Student: The target is a ubiquitin-like domain-containing protein from flowering plants (Mesangiospermae), with this sequence: MIEVVLNDRLGKKVRVKCNDDDTIGDLKKLVAAQTGTRADKIRIQKWYTIYKDHITLKDYEIHDGMGLELYYN

The starting binder is a nanobody: AVQLQASGGGFVQPGGSLRLSCAASGFTDRNLYSGWFRQAPGKEREFVSSITSGGSFTNYADSVKGRFTISRDNSKNTVYLQMNSLRAEDTATYYCAKLVGDYYGNEEEYWGQGTQVTVSS

How does it sit on the target?

Tutor: Every structure and binding outcome here is a computer prediction rather than a measurement. Numbering is sequential along each chain, not by an antibody scheme.

The binder's Tyr33, Phe37, Ser50, Ala97, Leu99 and Glu109 surround target Trp47, while its framework Phe37 and Phe47 lie against target Tyr48. In CDR2, residues 52 to 56 hydrogen-bond to target Glu61. Binder Arg30 rests on target His63, and binder Glu107 forms a salt bridge with target Lys46. Each mutation is made in the template, the best design so far, and compared with it.

Student: What's the binding outcome of Asp29→Phe?

Tutor: A predicted improvement, so this design becomes the template. Neither side chain at this CDR1 position keeps a lasting contact with the target, so the contacts don't explain the gain.

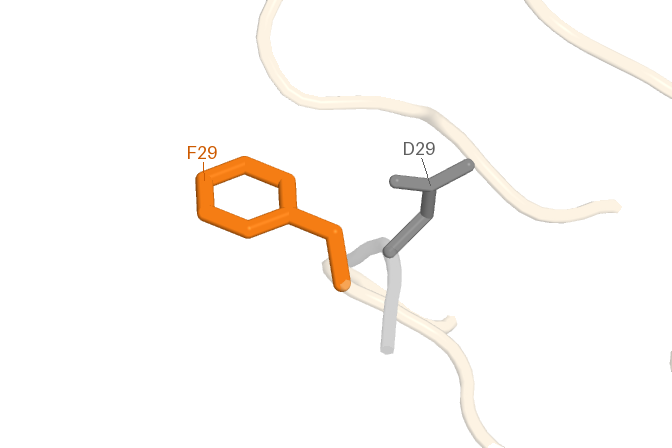
Asp29→Phe, with the old side chain gray and the new one orange; target residues, blue in close-ups, are too distant to appear here. Only one of the repeated predictions is pictured each time, with dashes for its possible hydrogen bonds; the text goes by what most predictions agree on, which may be fewer bonds.

Student: Phe57→Met worries me. Might it wreck binding?

Tutor: No, it is expected to enhance it, and Met57 joins the template. In CDR2, phenylalanine lies against target Thr49 and Tyr60. Methionine keeps Tyr60 and trades Thr49 for Ile55 and Asp59, while binder Leu32 loses a contact with target His63. A flexible chain may follow this surface better than a rigid ring.

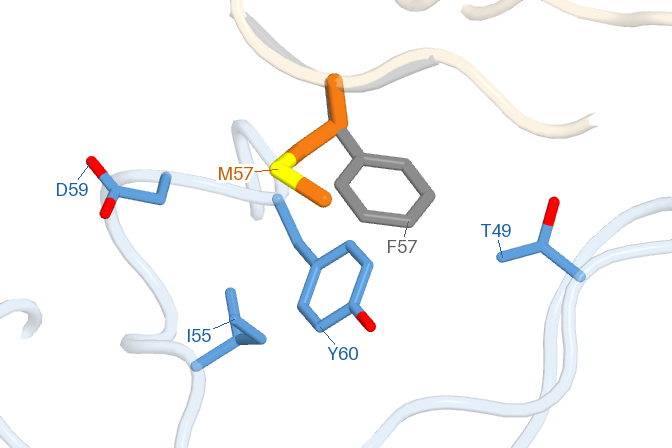
Phe57→Met beside target Thr49, Ile55, Asp59 and Tyr60.

Student: Were the binder to carry Leu99→Tyr, how would it fare?

Tutor: Likely worse than the template. Leucine in CDR3 presses on target Trp47, and tyrosine reaches Lys46 as well. Binder Tyr33 gains target Thr49, but binder Ser50 loses Trp47. The larger ring may disturb the fit around that tryptophan.

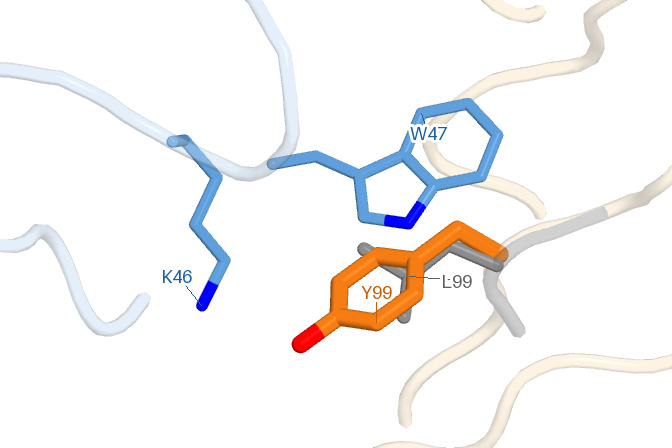
Leu99→Tyr beside target Lys46 and Trp47.

Student: Does the Ser56→Arg design bind less or more avidly than the template?

Tutor: About equally avidly, by prediction, so Ser56 stays. Serine hydrogen-bonds to target Glu61 and the backbone of Asp59. Arginine touches both and forms a salt bridge with Asp59, but of the original hydrogen bonds it keeps only the one from its backbone to Glu61. The gains and losses may cancel.

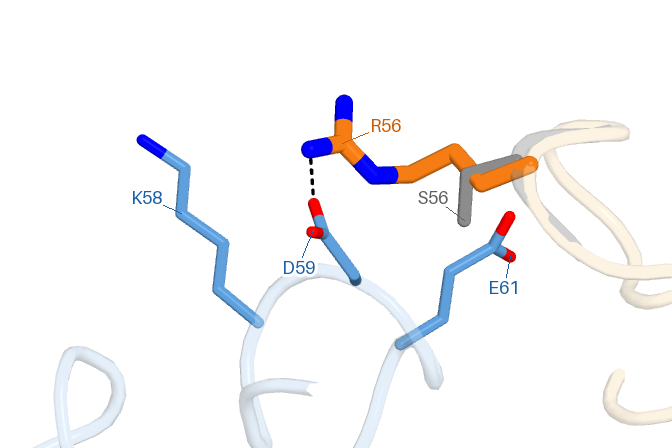
Ser56→Arg with target Lys58, Asp59 and Glu61.

Student: What happens to binding if we go with Arg30→Gln?

Tutor: It is predicted to weaken. Both side chains reach from CDR1 to target His63, so the contacts give no clear reason. Arginine's length or positive charge may matter.

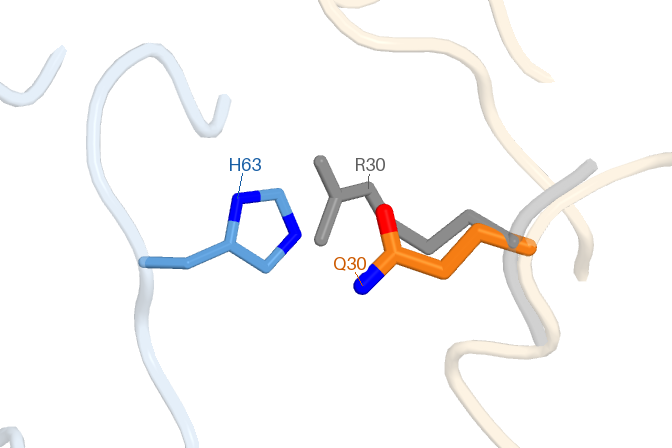
Arg30→Gln next to target His63.

Student: If you tried Glu109→Lys, what would you anticipate?

Tutor: A large decline in predicted binding. This CDR3 glutamate both touches target Trp47 and hydrogen-bonds to it. Lysine stays in contact but cannot accept a hydrogen bond from the indole NH, and it reverses the charge. Either could explain the drop, which comes despite binder Leu32 regaining target His63.

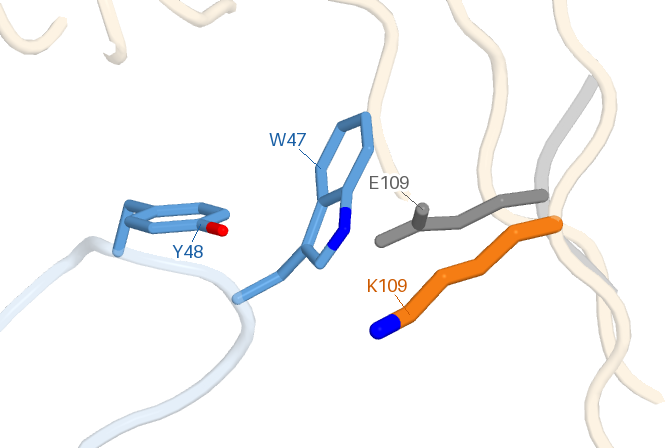
Glu109→Lys with target Trp47 and Tyr48.

Student: What's the outcome of Ser34→Phe?

Tutor: A large reduction in predicted binding. Serine in CDR1 only grazes target Trp47, and with phenylalanine the binder cannot be placed reliably. There may be no room for a ring here, either at the interface or within the nanobody's fold.

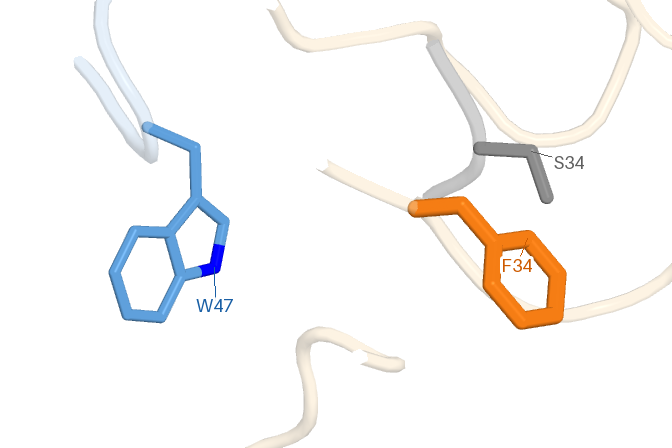
Ser34→Phe near target Trp47.

Student: Should I worry about Leu99→Asn?

Tutor: Yes, binding is predicted to worsen greatly. Asparagine still touches target Trp47, but its polar amide is probably a poor substitute for leucine's hydrocarbon surface against an aromatic ring.

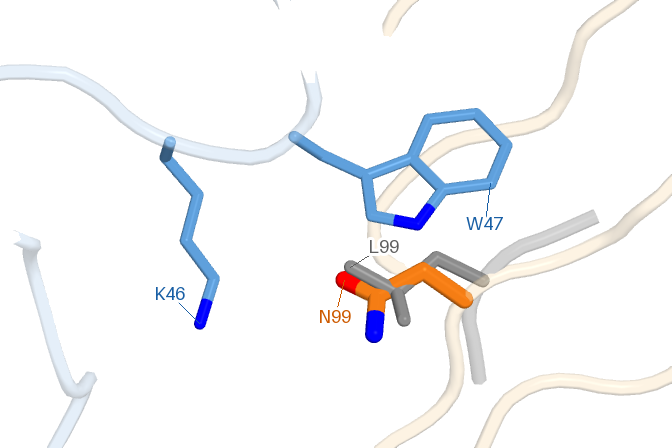
Leu99→Asn beside target Lys46 and Trp47.

Student: And were the binder to carry Leu99→Ile, how would it fare?

Tutor: Likely far worse than the template. The contact with target Trp47 survives, so it doesn't explain the loss. Isoleucine is also hydrophobic and the same size, but it branches closer to the backbone. Together with tyrosine and asparagine, it suggests that leucine's particular shape matters.

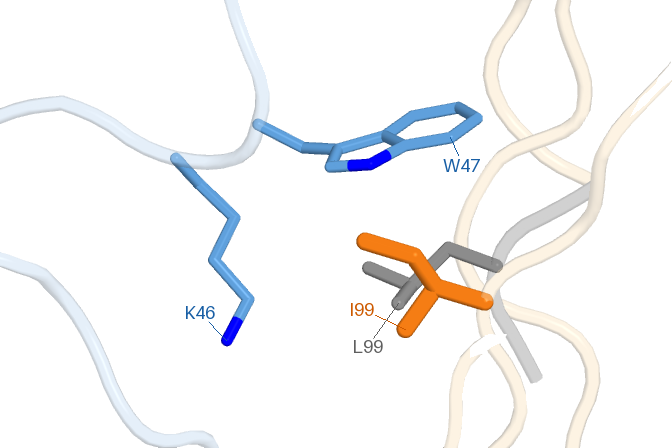
Leu99→Ile beside target Lys46 and Trp47.

Student: Would Met57→Arg bind less or more avidly?

Tutor: The prediction is about equally avidly, and the template keeps Met57. Arginine lies against the same target residues, Ile55, Asp59 and Tyr60. Its long, flexible stem may stand in for methionine despite the charged tip.

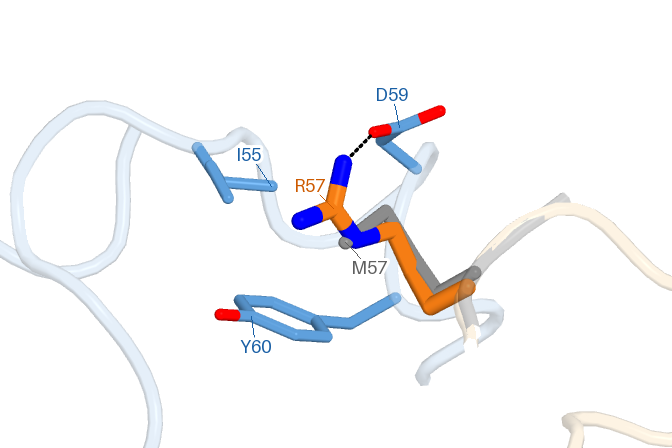
Met57→Arg with target Ile55, Asp59 and Tyr60.

Student: What happens if we go with Thr52→Lys?

Tutor: Predicted binding gets much weaker. Threonine in CDR2 nestles against target Glu61 and hydrogen-bonds to it. The lysine design has no dependable arrangement on the target, so its contacts are unknown. Although lysine's charge complements glutamate, its long chain may not fit where a short hydroxyl-bearing one does.

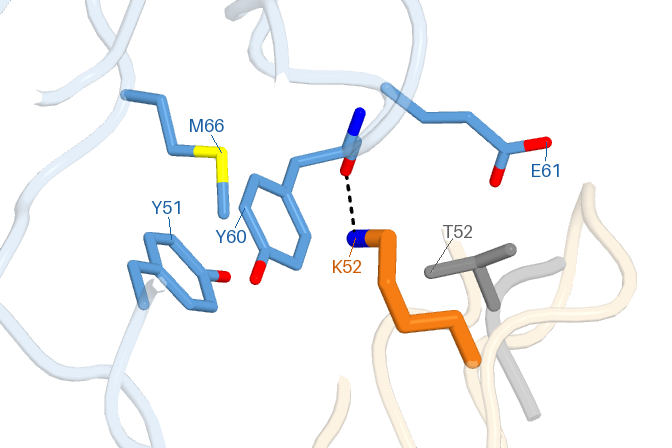
Thr52→Lys with target Tyr51, Tyr60, Glu61 and Met66.

Student: What would you anticipate from Arg30→Thr?

Tutor: A decline in computed binding. Arginine rests on target His63, whereas threonine hardly reaches it. As with glutamine, a shorter, neutral side chain seems to serve less well.

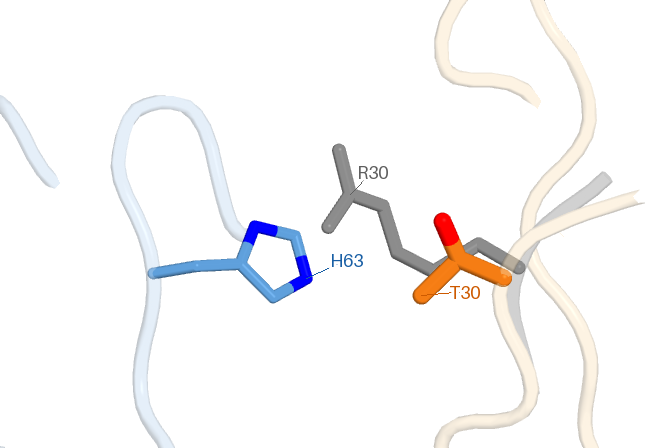
Arg30→Thr next to target His63.

Student: What's the binding outcome of Ser34→Ile?

Tutor: A large predicted reduction. Serine's faint contact with target Trp47 gives way to a complex too uncertain to interpret. Isoleucine and phenylalanine are both bulky and nonpolar, which suggests that this position needs serine's small size, its hydroxyl or both.

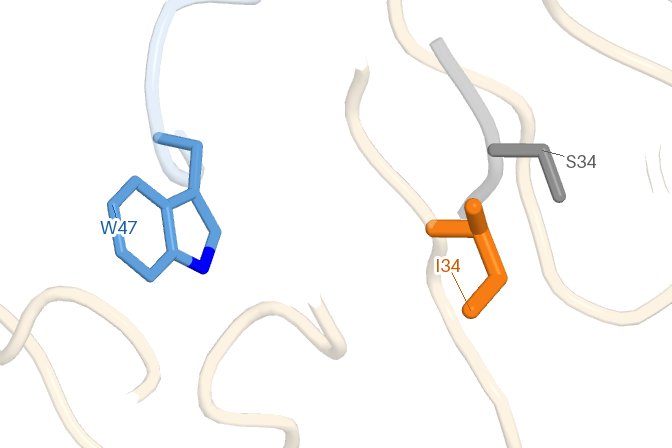
Ser34→Ile near target Trp47.

Student: With Tyr33→Trp, should I be worried about binding?

Tutor: Yes, it is predicted to worsen sharply. In the template, this CDR1 tyrosine touches target Trp47 and hydrogen-bonds to Tyr51. Tryptophan does both, and adds packing against target Thr49 and Tyr51. However, binder Ser50 loses target Trp47, and binder Ser53 loses its side-chain hydrogen bond to target Glu61. The bigger ring may push CDR2 out of position.

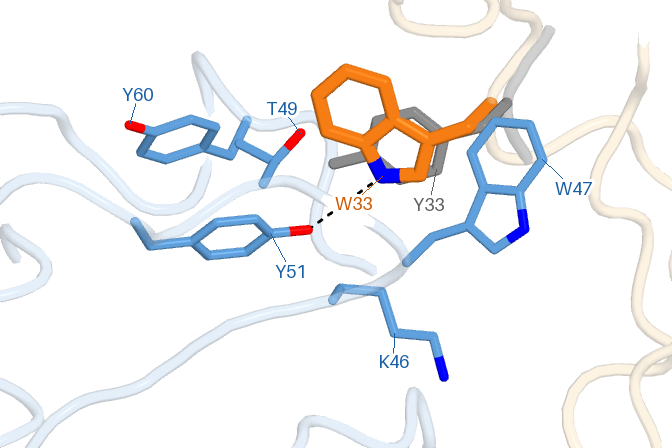
Tyr33→Trp among target Lys46, Trp47, Thr49, Tyr51 and Tyr60.

Student: How would a binder carrying Ser56→Gly fare?

Tutor: Likely worse than the template. Glycine keeps the backbone hydrogen bond to target Glu61 but loses serine's other contacts with Glu61 and Asp59. Binder Met57 also slips off target Ile55. Unlike arginine, glycine offers no new contact in exchange, which may explain the difference.

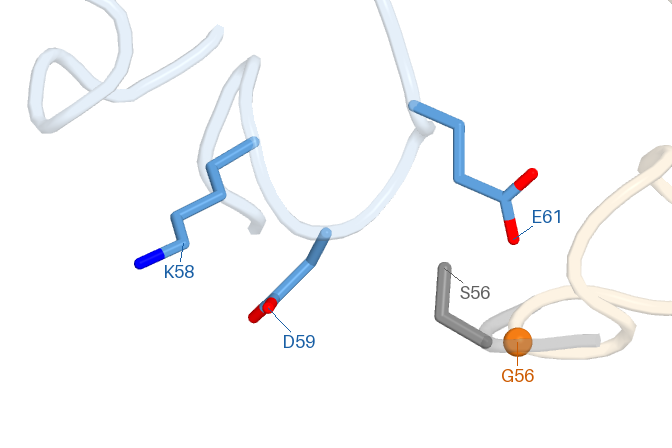
Ser56→Gly with target Lys58, Asp59 and Glu61.

Student: Does the Ser53→Gly design bind less or more avidly?

Tutor: More avidly, according to the prediction, so Gly53 is kept. Serine's side-chain hydrogen bond to target Glu61 goes, while the backbone one remains. That alone doesn't explain a gain, but glycine may let the CDR2 loop curl around the glutamate with less strain.

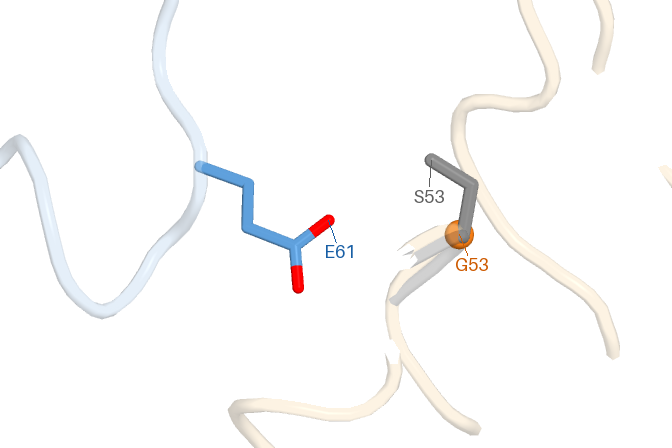
Ser53→Gly beside target Glu61.

Student: Which design is best overall?

Tutor: The one carrying Asp29→Phe, Ser53→Gly and Phe57→Met. It is predicted to bind far better than the starting design, and its interface is modelled with confidence.

Its sequence is: AVQLQASGGGFVQPGGSLRLSCAASGFTFRNLYSGWFRQAPGKEREFVSSITGGGSMTNYADSVKGRFTISRDNSKNTVYLQMNSLRAEDTATYYCAKLVGDYYGNEEEYWGQGTQVTVSS

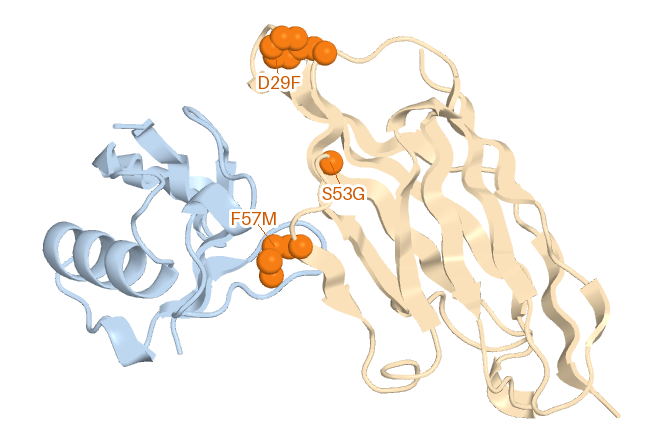
The final complex, with the target pale blue, the binder pale orange and the side chains that differ from the start as orange spheres.

Student: So what does this target want from a binder?

Tutor: The predictions favor a close fit around target Trp47 and Glu61. Around Trp47, they prefer binder Tyr33 to a larger ring, leucine's shape at 99, a hydrogen-bond acceptor in Glu109 and a small serine at 34. Around Glu61, they favor hydroxyls at binder positions 52 and 56, with glycines between them offering backbone hydrogen bonds.

Elsewhere on the binder, they favor Arg30 against target His63, a long flexible chain at 57 and, for unclear reasons, Phe29. Binder Phe37, Phe47, Asn59, Ala97 and Glu107 also contact the target's Lys46 to Tyr48 stretch, though no mutation tests them.

The predictions argue most strongly against adding bulk at binder positions 33, 34 or 52, reversing the charge at 109 and replacing Leu99, even with isoleucine.